The target, a diamine N-acetyltransferase from an Anaerolineae bacterium (possibly one domain of the protein): MALNLGDLYTGAHVKLTAPRAEDRESLARWSHDAEFQRLLFMNFVRPQPPDFFQLPKEEDNLKYIVFHLRTVSEEKFIGFANLWGFNWSSQSCMLAIGIGEPDFRGRGYGTEGLDLLVSYAFRELNMHRVGLVVFAFNERALHVYERYGFVHEGRIREGNYRDGSYFDVIQMGILRPEWEHRSKNG

The starting binder, a nanobody: QVQLVESGGGLVQPGGSLRLSCAASGSISNFPSMGWYRQAPGEQRESVASMIFEFSIEYADSVKGRFTISRDNAKNTVALQMNSLKPEDTAVYYCHALSFVYGIFLEYWGQGTQVTVSS

Predicted structure:
Amino acid sequence: MALNLGDLYTGAHVKLTAPRAEDRESLARWSHDAEFQRLLFMNFVRPQPPDFFQLPKEEDNLKYIVFHLRTVSEEKFIGFANLWGFNWSSQSCMLAIGIGEPDFRGRGYGTEGLDLLVSYAFRELNMHRVGLVVFAFNERALHVYERYGFVHEGRIREGNYRDGSYFDVIQMGILRPEWEHRSKNG
Amino acid sequence: QVQLVESGGGLVQPGGSLRLSCAASGSISNFPSMGWYRQAPGEQRESVASMIFEFSIEYADSVKGRFTISRDNAKNTVALQMNSLKPEDTAVYYCHALSFVYGIFLEYWGQGTQVTVSS
């Protein structure tokens, strides 16, 4: 069986790329989008200047892996796809992903980026498990993760407070055998 | 600006116990990951214990069963209970916190507290 050398980083419409210094301008602009921030950030949100967003350092490569999502057609920076929380001996990690450009939300780019990121974790990093957390009120993200094959694993009751109400935080995960089964039955 | 301040280090005999504490100048619940690292003279800094939110805890193999990490949100601290200490546990222990925003990671480190296990 030959090594699969195809498209580890590149899907049909988006690709995983290294962060670039100019991306900080887009990250800052996205931080002014409170609705976007509140779907992703566990604590209070605020706008940030570009200099807040520092590029990853080389010595941190085993602690977290940062990809910026770009369109294949125009190299447009549209979102992020990260792995973190590694336990190398248990072959587990966490993910965080988001589409920051408004015109690219809800159009399948996030789902494709998720597949690239999860596939990278299983194929290149030899993970057994990939986990995530998501707010219960983030119905779009919950639907995307469930359809992809993520399983509910826990619920932090009232773990987030916004606009005078408490909301639950959902823990989800996917195991390598589940991911392999998903690929065959796709 | 976030600052992490460790306390609780000191000199202890083998088999003894110490409890390290780390206080953050901001809310401790702001950090998806908090934990402890240590560095012995001439060695690289290594992870000892980490806690992802309130539900995922990882320990280095060399400390499993002896060390316990906990988070006290009411006191805004993360603690490391160290039992059955051995001379090889001698090191400077650092509090560590990891935050992330939109695909970047922000690391915060304390100044460190010395733990010495000596007969």

Residues are numbered sequentially along each chain, not by an antibody scheme. The site was largely nonpolar. The binder's CDR3 lay among target aromatics, including Phe36, Phe52, Phe53, Tyr64 and Phe80, while CDR2 covered the target's Met42, Val133 and Ile156. All three binding loops met the target's Trp84.

Every structure described here, and every gain, loss or tie, was computed rather than measured. Each variant was compared with its parent, the best design up to that point.

## Variant 1: position 102

In CDR3, tyrosine 102 was mutated to leucine. The tyrosine had lain against the target's Ser31, Phe36, Leu40, Phe53 and Phe80 and hydrogen-bonded to its Gln37. Predicted affinity was much higher, and this variant became the parent.

Leu102 gave up the target's Gln37 and Leu40 but reached Leu27 and Trp30. New hydrogen bonds also joined the binder's Ser29 backbone to the target's Asn43, and the binder's Glu107 to the target's Tyr64. Leucine's shape probably suited this greasy pocket better than a long, rigid ring with a polar tip.

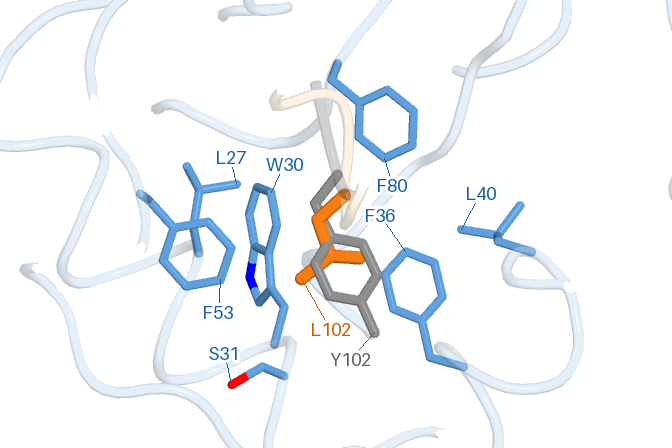
Tyrosine 102 (gray) to leucine (orange), with the target's Leu27, Trp30, Phe36, Phe53 and Phe80 among the residues in blue. Only one of the repeated predictions is pictured each time, with dashes for its possible hydrogen bonds; only those that persist from model to model count as bonds in the text.

## Variant 2: position 55

In CDR2, phenylalanine 55 was mutated to proline. Its ring had covered the target's Met94, Val133, Ile156 and Gln171. Predicted binding was reduced.

Pro55 only grazed the target's Gln171, and the binder's Ile28 and Ser29 lost hold of the target's Asn43. A new backbone hydrogen bond from the binder's Phe53 to Gln171 did not compensate. Beyond removing the ring, proline restricts the backbone, which may have been the greater cost.

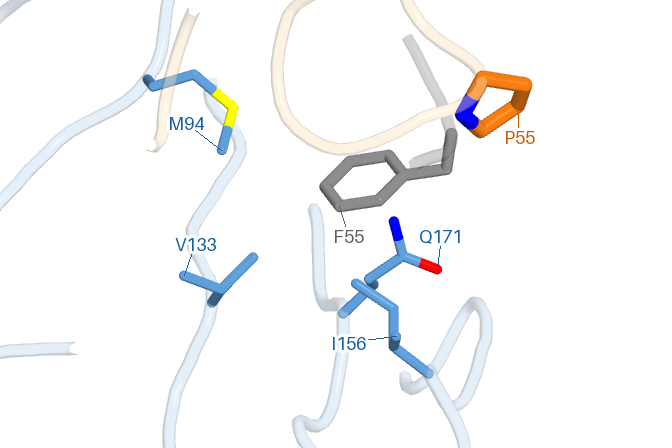
Phenylalanine 55 to proline, beside the target's Met94, Val133, Ile156 and Gln171.

## Variant 3: positions 53, 55 and 100

This variant combined phenylalanine 53 to leucine, phenylalanine 55 to valine and phenylalanine 100 to methionine. On the target, the first ring had touched Met42, Trp84, Met94 and Val133, the second the patch around Ile156, and the third Trp84 and Ala96. Predicted binding was essentially unchanged, and the parent was kept.

Leu53 and Met100 preserved most of these contacts, while Val55 lost nearly all of its own. Aromatic rings thus seemed dispensable here, and lost contact alone was an unlikely explanation for the proline result.

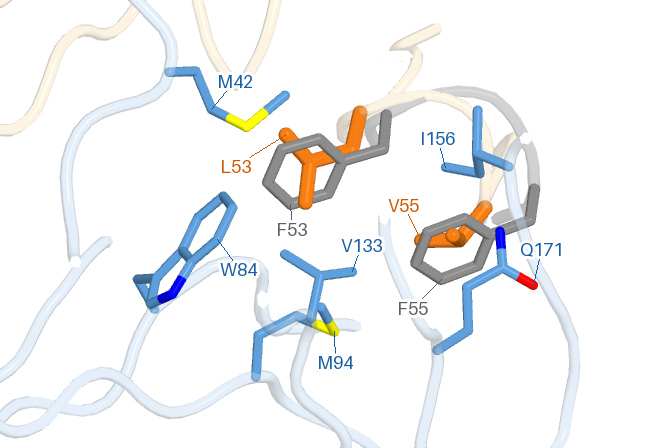
Phenylalanine 53 to leucine and phenylalanine 55 to valine, near the target's Met42, Trp84, Val133 and Ile156.

## Variant 4: position 54

Glutamate 54, a CDR2 residue that just brushed the target's Ile156, was mutated to glutamine. The predicted effect was neutral, so the mutation was left behind.

Gln54 settled against Ile156, while the binder's Phe55 slipped off the target's Met94. The charge at this marginal position apparently mattered little.

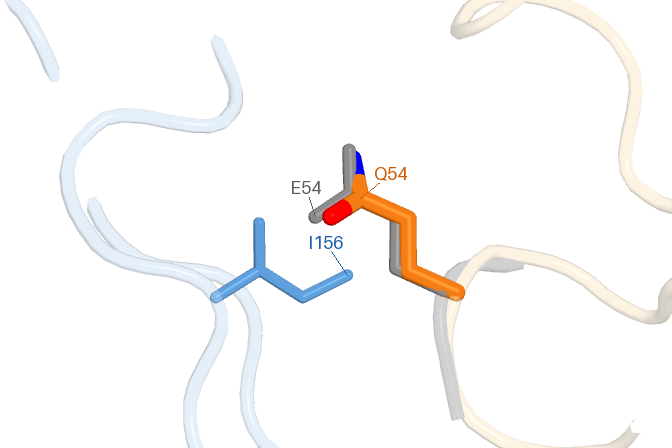
Glutamate 54 to glutamine, next to the target's Ile156.

## Variant 5: position 27

In CDR1, serine 27 had rested against the target's Phe44 and was mutated to threonine. By the model, the variant was about as likely to bind as the parent, which stayed in place.

Thr27 met the same ring, and its extra methyl group found no new partner.

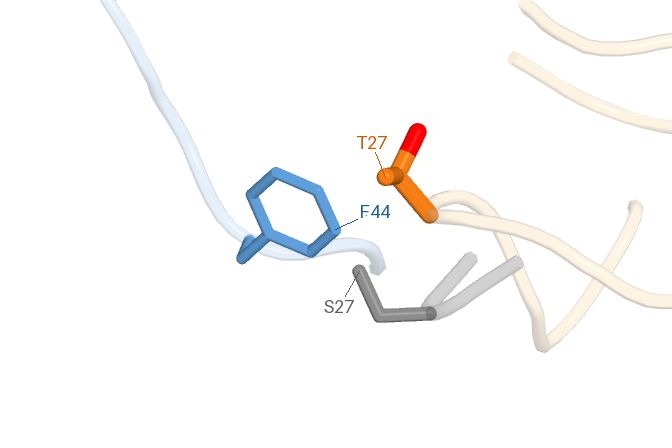
Serine 27 to threonine, beside the target's Phe44.

## Variant 6: position 58

Glutamate 58 in CDR2, which had hydrogen-bonded to the target's Asn87, was mutated to aspartate. Predicted affinity held steady, and the parent remained.

The shorter Asp58 scarcely reached Asn87, and the bond disappeared. That bond probably contributed little, as is common when water can replace either partner.

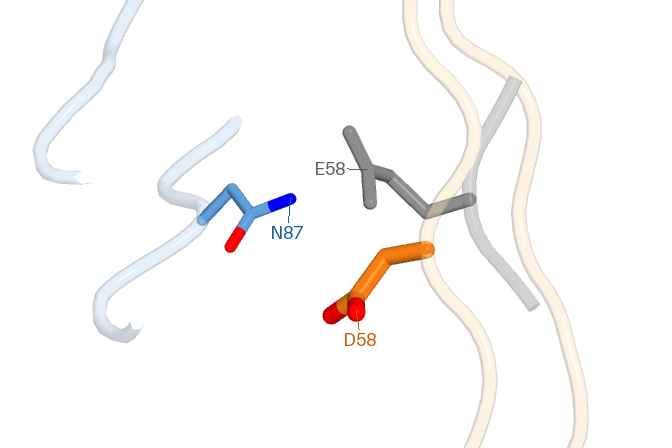
Glutamate 58 to aspartate, near the target's Asn87.

## Variant 7: positions 55, 99 and 102

The mutations were phenylalanine 55 to methionine, serine 99 to arginine and leucine 102 to isoleucine. Phe55 had covered the target's Ile156 patch, Ser99 had skimmed its Phe41, and Leu102 had filled the pocket by its Trp30. The modelled interface deteriorated.

Met55 retained most contacts, and Arg99 found no firm partner. Ile102 traded the target's Leu27 and Phe53 for Gln37 and Phe41. The hydrogen bonds from the binder's Gly103 backbone to the target's Asn82, and from its Glu107 to the target's Tyr64, were lost. Isoleucine branches closer to the backbone than leucine and may have shifted CDR3, although no mutation was isolated.

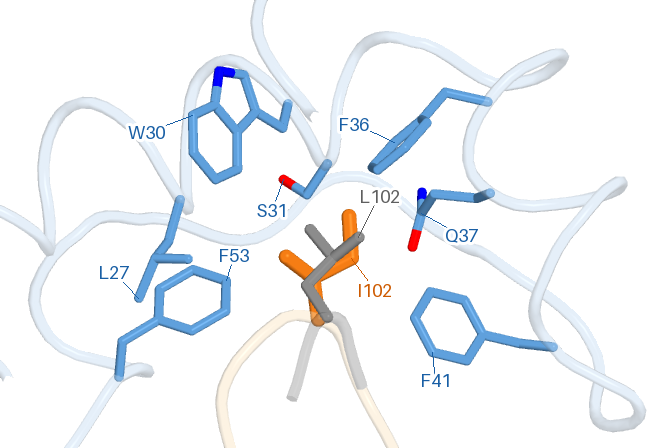
Leucine 102 to isoleucine, among the target's Leu27, Trp30, Phe36, Gln37, Phe41 and Phe53.

## Variant 8: positions 27, 102 and 103

Serine 27 to isoleucine was combined with leucine 102 to valine and glycine 103 to methionine. Ser27 had touched the target's Phe44, Leu102 had occupied the pocket, and the Gly103 backbone had bonded to the target's Asn82. Predicted affinity was lower.

Ile27 stayed on Phe44, but CDR3 rearranged. Met103 took over the pocket without keeping the Asn82 bond, and Val102 moved toward the target's Gln48 and Phe52. Filling the pocket was apparently not enough if the loop had to shift, though the blame could not be assigned to one mutation.

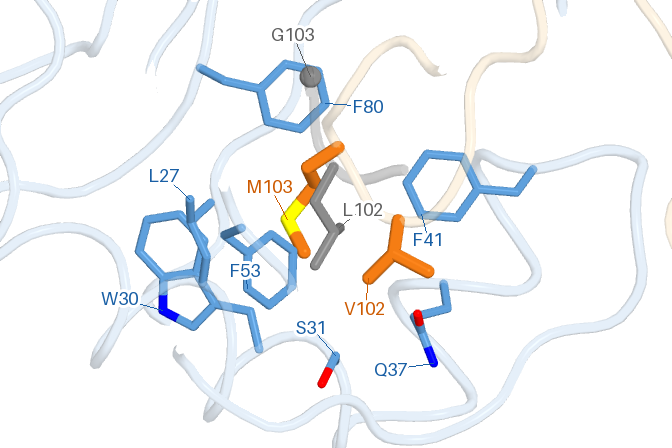
Leucine 102 to valine and glycine 103 to methionine, near the target's Leu27, Trp30, Phe41, Phe53 and Phe80.

## Variant 9: positions 27, 100 and 106

This variant carried serine 27 to threonine, phenylalanine 100 to glutamate and leucine 106 to arginine. On the target, Ser27 had met Phe44, Phe100 had met Trp84 and Ala96, and Leu106 had met Phe52. The predicted effect was negative.

Thr27 hydrogen-bonded to the target's Arg46, and Arg106 to the backbone of its Phe52. Glu100, however, left Trp84 and made only glancing contacts in mostly nonpolar surroundings. Since Thr27 alone had been neutral, the new charges were the likelier cause, perhaps chiefly the cost of stripping water from the glutamate.

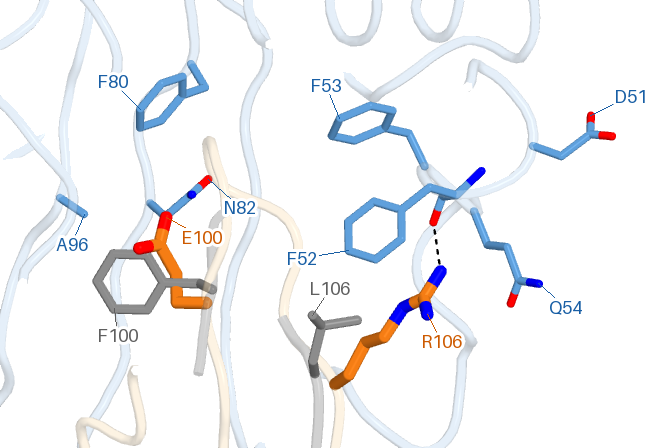
Phenylalanine 100 to glutamate and leucine 106 to arginine, near the target's Phe52, Phe80, Asn82 and Ala96.

## Variant 10: positions 28, 52 and 53

The mutations were isoleucine 28 to alanine, isoleucine 52 to tryptophan and phenylalanine 53 to isoleucine. Ile28 had touched the target's Asn43, Ile52 its Trp84, Gly85 and Met94, and Phe53 its Met42, Trp84, Met94 and Val133. By the model, this variant was far less likely to bind.

Ala28 lost Asn43, Trp52 lost Met94 despite its size, and Ile53 kept only Trp84. Reshaping these neighbours together probably spoiled the fit of CDR2, but their separate effects remained unknown.

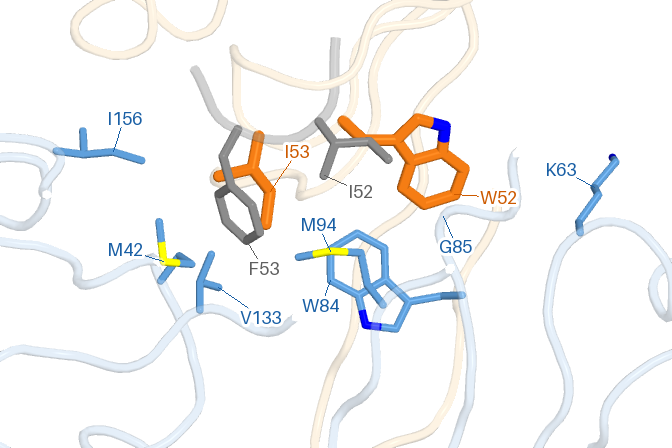
Isoleucine 52 to tryptophan and phenylalanine 53 to isoleucine, near the target's Met42, Trp84, Met94 and Val133.

## Variant 11: position 98

Leucine 98 in CDR3, lying against the target's Tyr64 and Trp84, was mutated to methionine. The modelled interface neither improved nor deteriorated, and the parent was retained.

Met98 touched the same rings, suggesting that either medium-sized nonpolar side chain could serve.

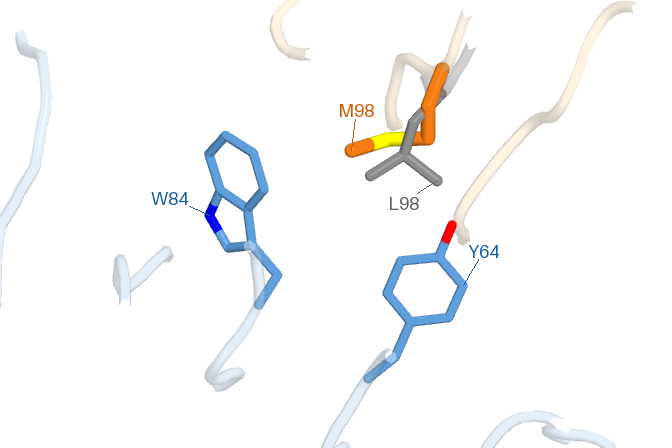
Leucine 98 to methionine, against the target's Tyr64 and Trp84.

## Variant 12: position 104

Isoleucine 104 in CDR3 had contacted the target's Leu27 and Phe53 and was mutated to leucine. Predicted binding was improved, making this variant the parent.

Leu104 exchanged Leu27 for the target's Phe52 and kept Phe53. The two side chains are isomers, so the gain probably came from shape, with leucine's more distant branch fitting the adjacent rings better.

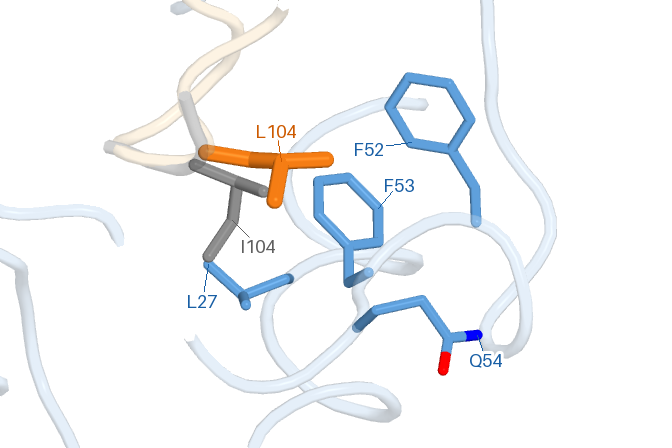
Isoleucine 104 to leucine, beside the target's Leu27, Phe52 and Phe53.

## Variant 13: positions 30, 33 and 100

Asparagine 30 to serine was joined by serine 33 to glutamine and phenylalanine 100 to methionine. Asn30 had hydrogen-bonded to the backbone of the target's Gly159, Ser33 had grazed its Trp84, and Phe100 had touched Trp84 and Ala96. The predicted effect was positive, and all three mutations were carried forward.

Ser30 lay against the target's Met42 and Asn43, Gln33 only skimmed Trp84 and Gly85, and Met100 kept Trp84 alone. These contacts did not clearly explain the gain, and no single mutation could be credited.

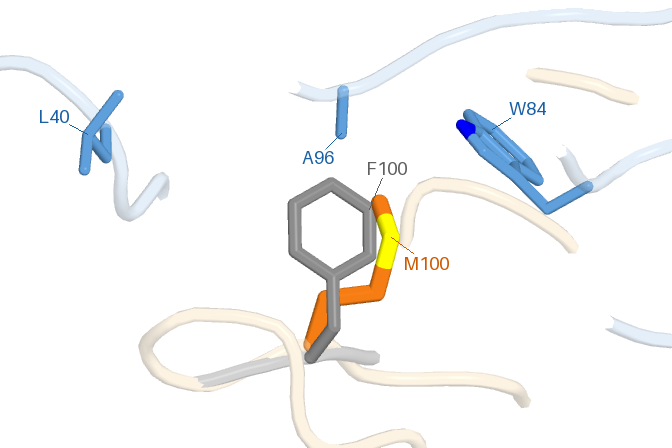
Phenylalanine 100 to methionine, near the target's Leu40, Trp84 and Ala96.

## Variant 14: position 53

Phenylalanine 53, now resting on the target's Met42, Val133 and Ile156, was mutated to leucine by itself. Predicted affinity was about the same, and the parent stood.

Leu53 kept the same partners, so nonpolar reach seemed to matter more than aromaticity.

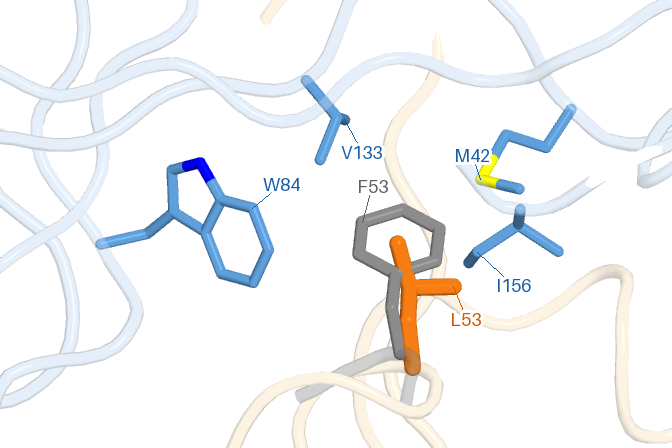
Phenylalanine 53 to leucine, near the target's Met42, Trp84, Val133 and Ile156.

## Variant 15: positions 32, 54 and 99

The mutations were proline 32 to alanine, glutamate 54 to glutamine and serine 99 to glutamate. Pro32 had leaned on the target's Trp84, while Glu54 and Ser99 had only brushed its Ile156 and Phe41, respectively. Predicted binding was effectively unchanged, and none was adopted.

Ala32 kept Trp84, Gln54 closed on Ile156, and Glu99 met Phe41 and hydrogen-bonded to the target's Asn43. The cost of removing water from these polar groups may have offset the added contacts.

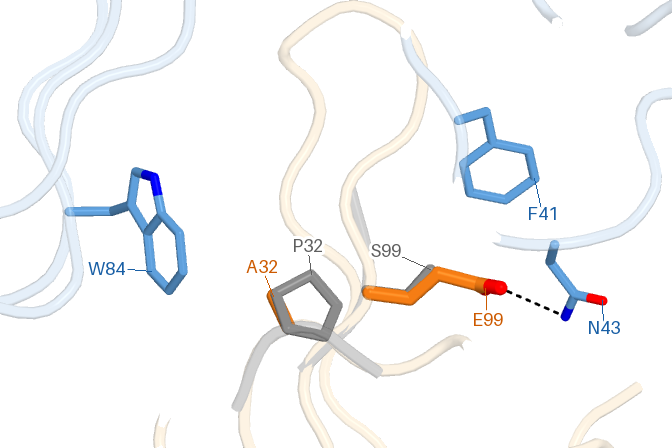
Serine 99 to glutamate and proline 32 to alanine, near the target's Phe41, Asn43 and Trp84.

## The resulting design

Variant 13 was the best overall, with a confidently modelled interface and much higher predicted affinity than the start. It carried asparagine 30 to serine, serine 33 to glutamine, phenylalanine 100 to methionine, tyrosine 102 to leucine and isoleucine 104 to leucine.

Its sequence: QVQLVESGGGLVQPGGSLRLSCAASGSISSFPQMGWYRQAPGEQRESVASMIFEFSIEYADSVKGRFTISRDNAKNTVALQMNSLKPEDTAVYYCHALSMVLGLFLEYWGQGTQVTVSS

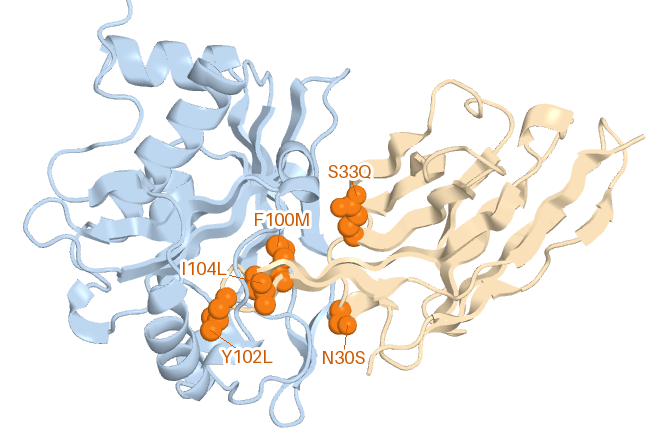
The final complex, with the target pale blue, the binder pale orange and the side chains that differ from the start as orange spheres.

## What the target wanted

The predictions favored a closely fitted, nonpolar CDR3. Leucine was preferred at binder position 102, in the pocket of the target's Trp30, Phe36, Phe53 and Phe80, and at 104, against its Phe52 and Phe53. Between them, the binder's Gly103 bonded to the target's Asn82. The binder's Val101, Phe105 and Glu107, the last paired with the target's Lys63, also held the interface but were never varied.

Around the target's Trp84 and Val133, the model favored nonpolar binder residues: isoleucine at 52, phenylalanine or leucine at 53, leucine or methionine at 98, and methionine or phenylalanine at 100. Conservative changes at binder positions 27, 54 and 58 made little difference.

The predictions argued against proline at 55 and a return to tyrosine at 102. Less certainly, because they appeared only in combinations, they disfavored isoleucine or valine at 102, a bulky residue at 103, charges at 100 and 106, and tryptophan at 52 alongside isoleucine at 53. Overall, they rewarded nonpolar fit more than added hydrogen bonds.